# Reading an antibody Fv interface on a DUF211 domain-containing protein

A helical tyrosine, offering both a ring to pack against and a hydrogen-bonding partner, marked this site on the target, a DUF211 domain-containing protein. The variants compared here belonged to an antibody Fv modelled against that helix and the neighbouring strands. Nothing was measured: structures and outcomes alike were computed.

Target sequence: MVNQLIHIKRMVIDALKPRETTILDLSKALCLIKGVDEVETTVTEVDVKTETIKLIIKGRDINYEDIVKIMQENSAVIRSVDEINVSKASEETDSLE

Starting Fv: VH: QVQLQESGPGLVKPSETLSLTCTVSGFSVSDYNLHWVRQAPGKGLEWLGVILAGGGTEYNTPFTSRLTISVDTSKNQFSLKLSSVTAADTAVYYCARLDTIPSTHWGQGTLVTVSS VL: EIVLTQSPDFQSVTPKEKVTITCRASQSVGSVLHWYQQKPDQSPKLLIKHATTLESGIPSRFSGSGSGTDFTLTINSLEAEDAATYYCQQSGQTPYTFGQGTKLEIK

Predicted complex (target, then binder):
Amino acid sequence: MVNQLIHIKRMVIDALKPRETTILDLSKALCLIKGVDEVETTVTEVDVKTETIKLIIKGRDINYEDIVKIMQENSAVIRSVDEINVSKASEETDSLE
Amino acid sequence: QVQLQESGPGLVKPSETLSLTCTVSGFSVSDYNLHWVRQAPGKGLEWLGVILAGGGTEYNTPFTSRLTISVDTSKNQFSLKLSSVTAADTAVYYCARLDTIPSTHWGQGTLVTVSS
Amino acid sequence: EIVLTQSPDFQSVTPKEKVTITCRASQSVGSVLHWYQQKPDQSPKLLIKHATTLESGIPSRFSGSGSGTDFTLTINSLEAEDAATYYCQQSGQTPYTFGQGTKLEIK
């Protein structure tokens, strides 16, 4: 029996990070996650010790758990998931041929 | 071995400031995000807030005007101050490291009673 | 804020029976949901992390399942020491939230 697979293709995340953690290092770490193809990171607000950032993460099959783990490793905290795009797995589409 | 331990007064008068200290060992307070959670008697767990490893805080919405979490790196401690307390703030207070990898770590908890 | 609703609130159970506790999230938390055990006068103890991963040192009779909004903690063959209150907790976004708790007692 073939299971229906739903993959996350895109996420928009609002998060808080320490000022010492650079968006360069964080973005690289996130982009190395299996199933992630692109990370776009914008600093939206700067405070004395923290920065608020917007993450746009795109990929083939994004695992939110892996994003959370990388955020923990970088002392960043996710405040909200503001947008999500999902689709049926591309392997399922290929099997219809 | 990772340990966290809460300390502070067990009794606080209404309208005063509740002040607790968490002393940690086995890790540096500057390396991890550190949390306060409380539990009113016979009730569930309530997350209060976090201080990030580099500093900076995020508080649960009801507490944004009353709660301060701070760190003292030289003593390897972090602290909670909750101002203008009422009987509703009576609870067991826990300090915790809530990273799930490799594991979470909780203090033993300390009861703070708000009473005249 | 993500509200976690557990069911049941209370269950009295005979040893060696299977126990199922559910947790429903008001919005998706992916798999970033954890289960804790709390015994009287003790701090919470992590049992299951990220919906399905058994924490080191926890007996294999505990298991977790689910993703998105619907999660289940299962105790296969309940033992007397499993009498406790169980909480689900999400850490996918702030504020971190807990379910209201499920109290298990031994008949």

HC and LC denote the binder's heavy and light chains, numbered sequentially rather than by an antibody scheme. The tyrosine, target Y64, lay against LC V32 and hydrogen-bonded to the backbone of LC G92. LC T94 paired backbones with target I78, while HC L52 rested on target L16, K17, P18 and V77. Each mutant was compared with the best design so far, called the template.

## HC CDR2 and LC CDR1

The HC T57I substitution was predicted to reduce affinity. Threonine had only grazed target L16, and isoleucine did no more than brush target L16 and T50. The edit probably gave up a solvent-friendly hydroxyl without burying the hydrocarbon that replaced it. The starting Fv remained the template.

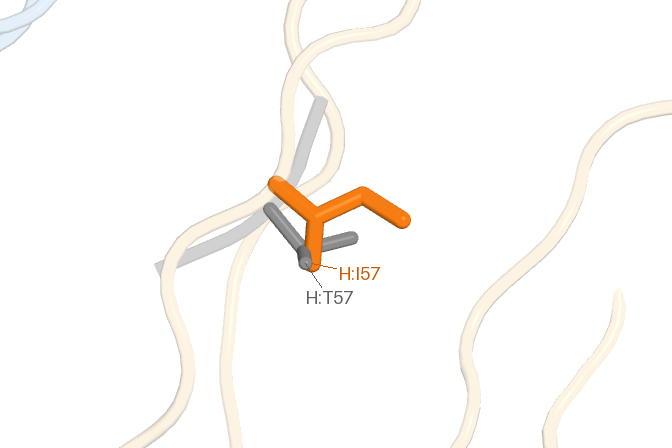
HC T57I, with the old side chain gray and the new one orange; target residues, blue in close-ups, were too distant to draw here. Throughout, dashed lines are the polar contacts of just the one model drawn; the text goes by what most predictions agree on, which may be fewer bonds.

Checked in silico, LC G30F looked like a large binding upgrade. Glycine had made no lasting contact, whereas phenylalanine packed against target I8, M11, Y64 and I84. These hydrophobic side chains came from both strands and helix, and covering them with an aromatic ring plausibly explained the gain. This mutant became the template.

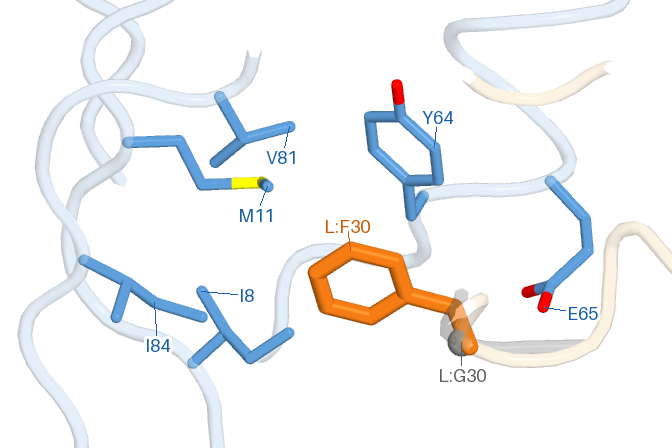
LC G30F among target I8, M11, Y64, E65, V81 and I84.

For HC E58G, the predicted consequence for complex formation was a loss. Glutamate had lain against target R79, and glycine kept no stable contact. Removing the side chain likely cost both packing and a favourable negative charge near the arginine, so HC E58 stayed.

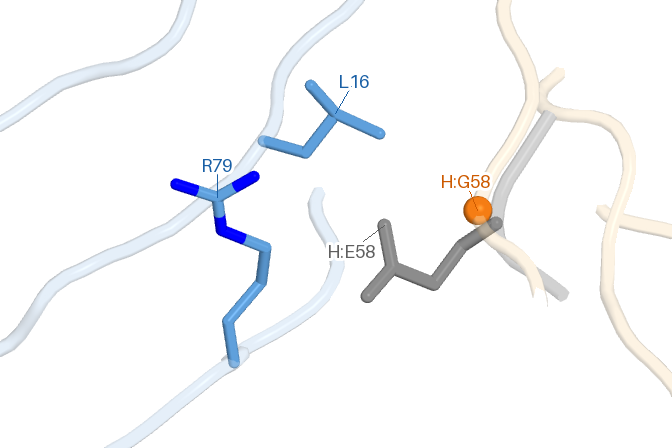
HC E58G with target L16 and R79.

## HC CDR1 and the strand at target S75

The HC D31S substitution was predicted to be about neutral for affinity. Aspartate and serine both merely skimmed target S75, suggesting that the charge at this peripheral position mattered little. The edit was not carried forward.

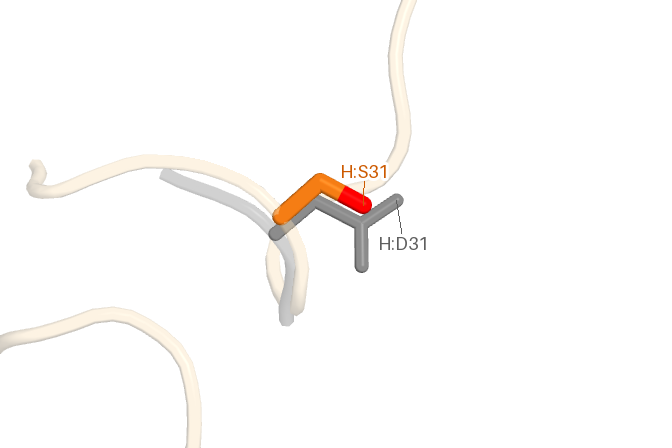
HC D31S, with no target residue near enough to draw.

HC N33W came out of the modelling as a large binding downgrade. Asparagine had packed against target S75 and hydrogen-bonded to its backbone. Tryptophan did the same and also reached target Q72, A76 and V77. Elsewhere, HC E58 picked up target L16, but HC L52 lost target K17 and LC Q93 lost its hydrogen bond to the target V81 backbone. The bulky indole seemed to fit only by disturbing other loops, and the template kept asparagine.

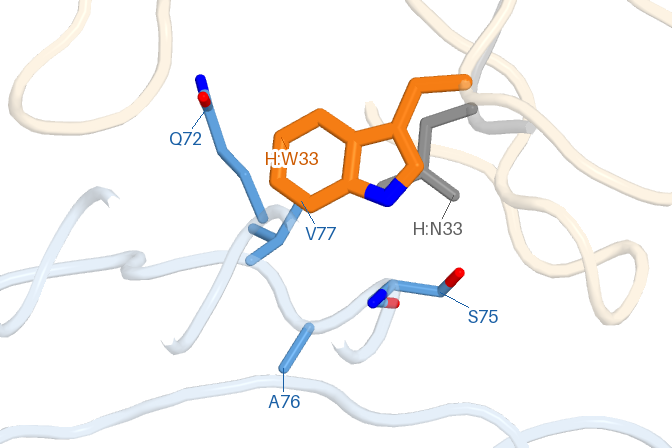
HC N33W beside target Q72, S75, A76 and V77.

## The loops spanning helix and strands

Together, HC G54Q and LC Q93W made essentially no difference to predicted complex formation. Like glycine, HC Q54 hardly reached target E20 and K49. LC Q93 had contacted target S80 and V81, hydrogen-bonding to the latter's backbone; tryptophan dropped that bond and spread across target Y64, I78, R79, S80 and V81. Wider packing may have offset the lost bond, or the edits may have offset each other. Neither was kept.

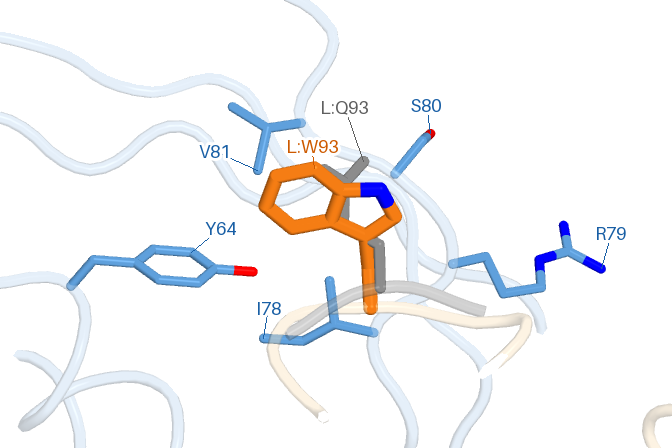
LC Q93W with target Y64, I78, R79, S80 and V81.

The LC V32F substitution sharply reduced predicted affinity. Valine had sat on the helix against target Y64, E65 and V68. Phenylalanine retained target V68 but otherwise met target I78 and V81. HC I101 gained packing with target E65 and V68 and a backbone hydrogen bond to target Q72. However, LC F30 lost target M11, and the hydrogen bonds from LC G92 to target Y64 and from LC Q93 to target V81 disappeared. The ring probably unseated the light chain, so valine stayed.

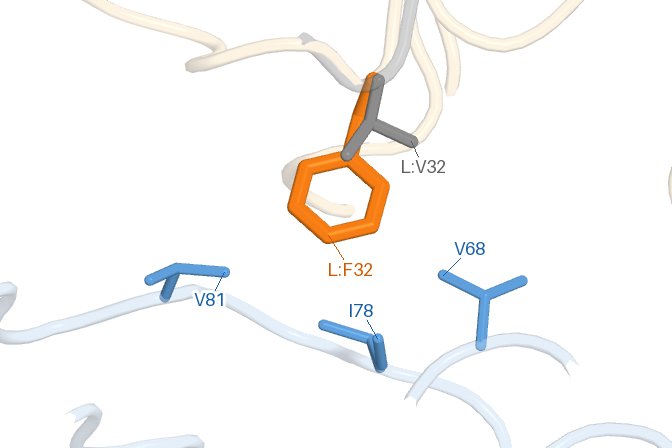
LC V32F with target V68, I78 and V81, the old binder laid onto the new pose.

Checked as a pair in silico, HC N33Y and HC I101W looked like a major downgrade. Tyrosine contacted target Q72, S75 and V77 but lacked asparagine's hydrogen bond to the target S75 backbone. Tryptophan lay against target K69, just as isoleucine had. The earlier HC N33W result made a ring at HC 33 the natural suspect, although this mutant could not separate the edits. Both were dropped.

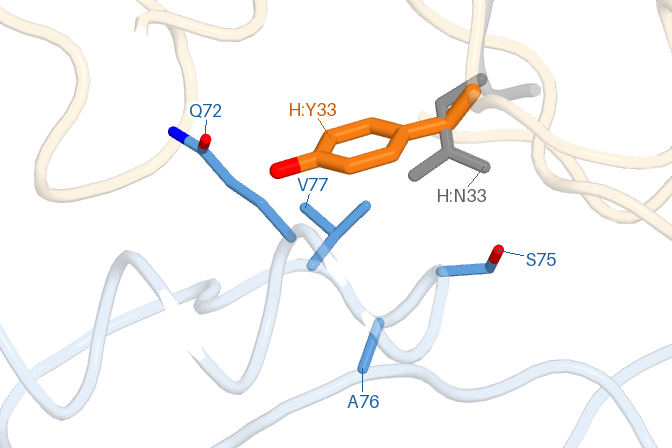
HC N33Y beside target Q72, S75, A76 and V77.

For HC L52H with LC G92D, the computed consequence was a large loss in binding. Histidine held none of leucine's contacts with target L16, K17, P18 and V77. LC D92 formed a salt bridge with target K69 in place of glycine's backbone hydrogen bond to target Y64, and the Fv adopted a different pose. The ion pair apparently could not compensate for the original arrangement, though either edit might have caused the move. The template was unchanged.

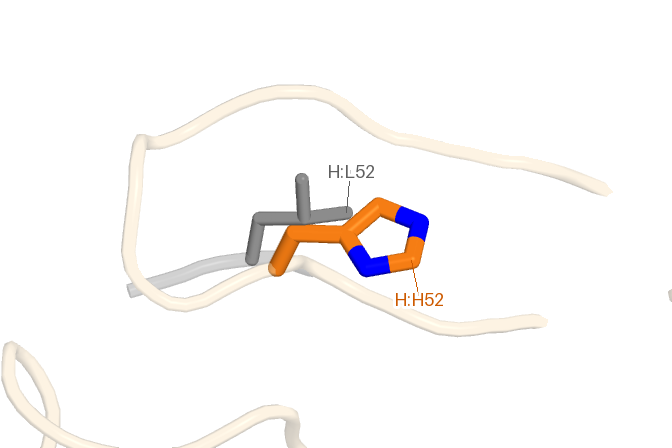
HC L52H, the old binder laid onto the new pose, with no target residue close enough to draw.

## The heavy-chain rim

The HC G56L substitution was predicted to weaken affinity greatly. Glycine had only brushed target K49 and T50, while leucine packed against target L16 and T50. Added contact did not explain a loss. Glycine may have allowed a tight turn or close approach that a side chain hindered, and it was retained.

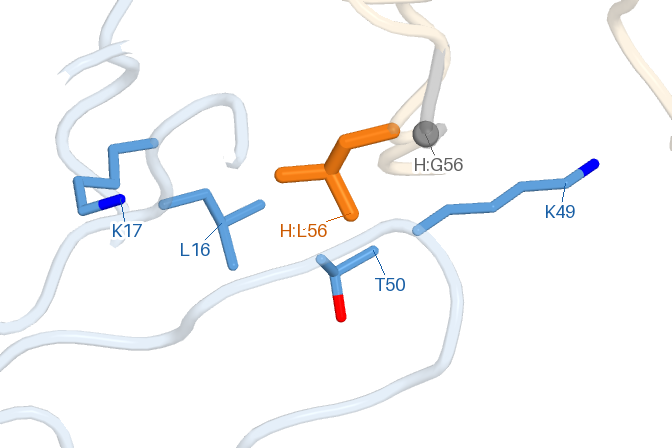
HC G56L near target L16, K17, K49 and T50.

In the model, HC G54W looked like a binding downgrade. Glancing contact with target E20 and K49 gave way to packing on target E20. That charged loop surface probably offered little burial for an indole, whereas polar glutamine had appeared tolerable in the earlier paired mutant. Glycine stayed here too.

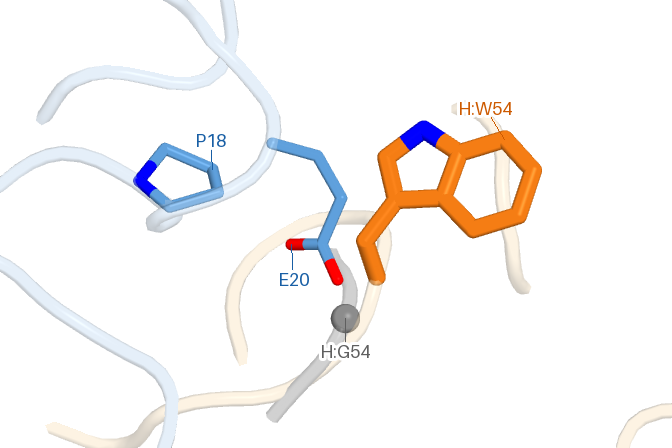
HC G54W with target P18 and E20.

HC I101A made no appreciable difference to predicted complex formation. Alanine still contacted target K69, as isoleucine had, which suggested that the rest of the branched side chain contributed little. The template retained isoleucine.

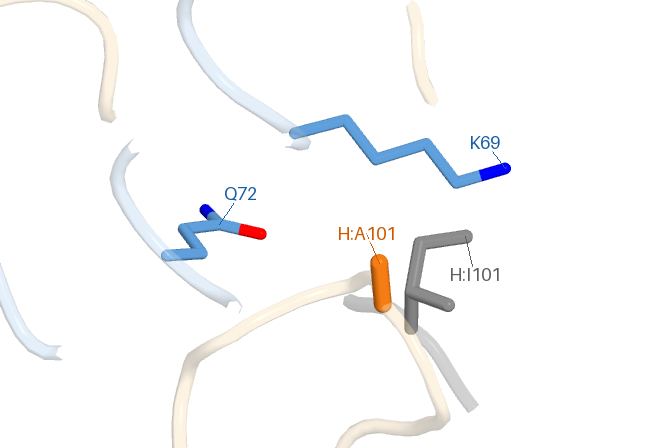
HC I101A with target K69 and Q72.

The HC G56R substitution lowered predicted affinity steeply. Where glycine had skimmed target K49 and T50, arginine packed against target L16 and T50 and hydrogen-bonded to the latter. It also brought positive charge close to target R79, and HC L52 lost contact with target P18. Repulsion may have contributed, but uncharged leucine had also fared very badly, so a need for glycine's size or flexibility fitted both results better. The edit was discarded.

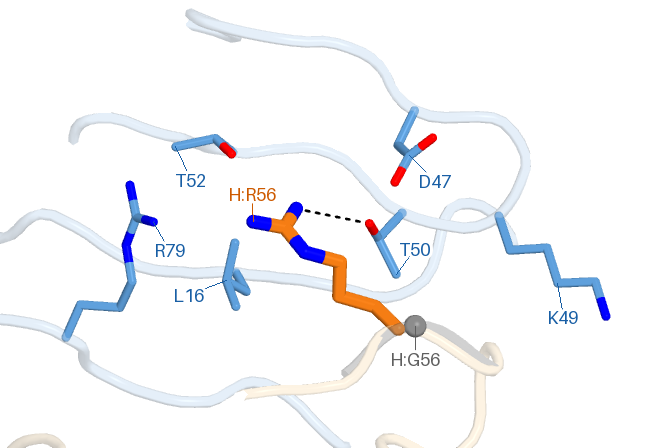
HC G56R among target L16, D47, K49, T50, T52 and R79.

## The CDR3 loops

Checked computationally, LC T94D looked like a severe downgrade. Threonine had made a backbone-to-backbone hydrogen bond with target I78, but the aspartate mutant could not be placed reliably, leaving no new contacts to interpret. One possibility was that a carboxylate was too costly to desolvate beside this strand. LC T94 stayed.

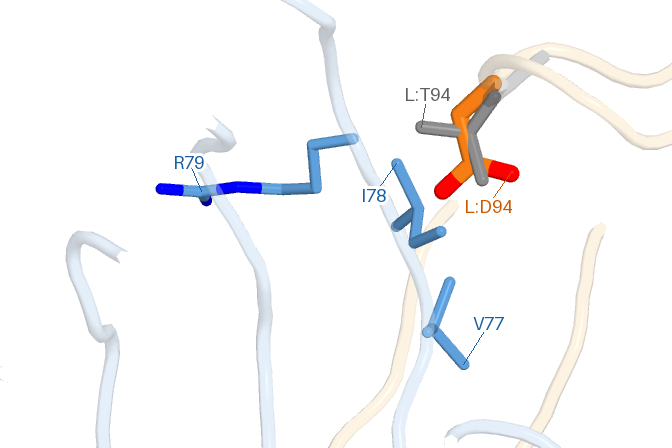
LC T94D laid onto the earlier design's pose, with target V77, I78 and R79.

For HC I101F, the predicted effect on complex formation was a gain. Phenylalanine kept isoleucine's contact with target K69, added target E65, and hydrogen-bonded through its backbone to target Q72. The flat ring plausibly lay along the aliphatic stems of these helical side chains. Alanine and tryptophan had each packed only against target K69, suggesting that shape mattered more than bulk. This mutant became the template, with LC F30 still in place.

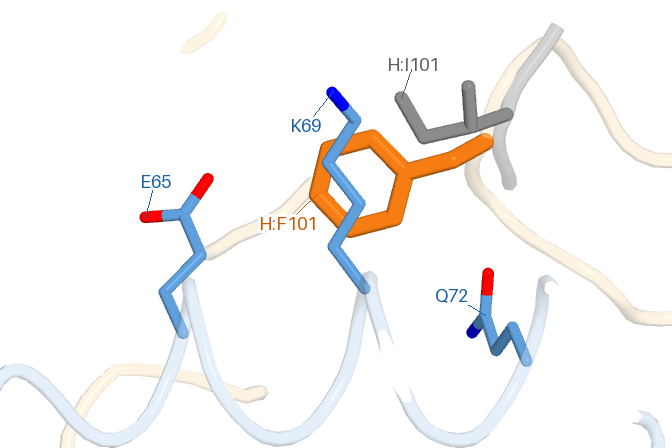
HC I101F beside target E65, K69 and Q72.

The LC G92A and LC Q93V substitutions together were predicted to enhance affinity. Alanine preserved the backbone hydrogen bond to target Y64. Valine kept glutamine's packing against target R79 and S80 but not its hydrogen bond to target V81, and LC T94 lost a backbone bond to target R79. The contacts therefore did not explain the improvement. A stiffer loop was one possible reason, but neither edit could be credited alone. Both were carried forward.

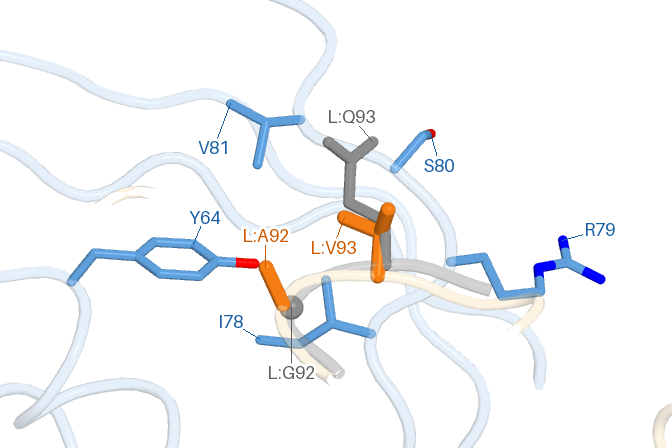
LC G92A and LC Q93V with target Y64, I78, R79, S80 and V81.

## The interface as a whole

The best design combined LC G30F, HC I101F, LC G92A and LC Q93V. Its predicted binding ranked far above that of the start, and its interface was modelled with confidence.

Final Fv: VH: QVQLQESGPGLVKPSETLSLTCTVSGFSVSDYNLHWVRQAPGKGLEWLGVILAGGGTEYNTPFTSRLTISVDTSKNQFSLKLSSVTAADTAVYYCARLDTFPSTHWGQGTLVTVSS VL: EIVLTQSPDFQSVTPKEKVTITCRASQSVFSVLHWYQQKPDQSPKLLIKHATTLESGIPSRFSGSGSGTDFTLTINSLEAEDAATYYCQQSAVTPYTFGQGTKLEIK

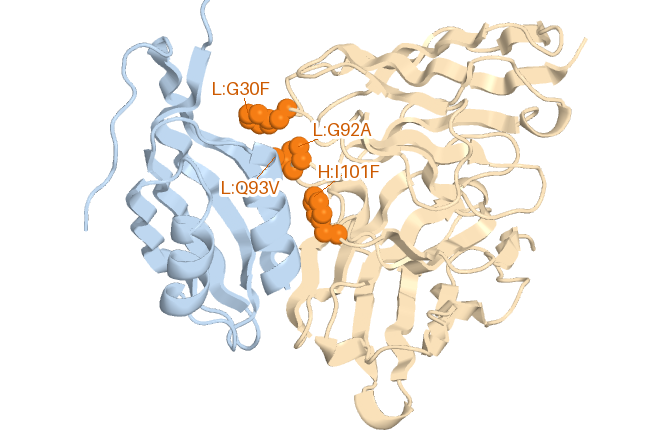
The whole final complex, with the target pale blue, the binder pale orange and side chains that differ from the start as orange spheres.

The predictions favoured phenylalanine at LC 30, covering the hydrophobic patch of target I8, M11, Y64, V81 and I84. Along the helix they favoured compact LC V32 on target Y64 and V68, and phenylalanine at HC 101 across target E65 and K69. LC H50 also met target E65, and HC D99 and T100 engaged target Q72, although those positions were never varied.

On the strands, the preferred design used small, polar HC N33 to bond with the target S75 backbone, hydrophobic HC L52 against target L16, P18 and V77, and acidic HC E58 beside target R79. In LC CDR3 it paired small A92 and V93 with T94, preserving backbone hydrogen bonds to target Y64 and I78.

The predictions argued against aromatic rings at HC 33, HC 54 and LC 32, long side chains in place of HC G56, isoleucine at HC 57, glycine at HC 58 and aspartate at LC 94, as well as HC H52 combined with LC D92. Added bulk was favoured only where it reached more of the target while leaving the surrounding contacts intact.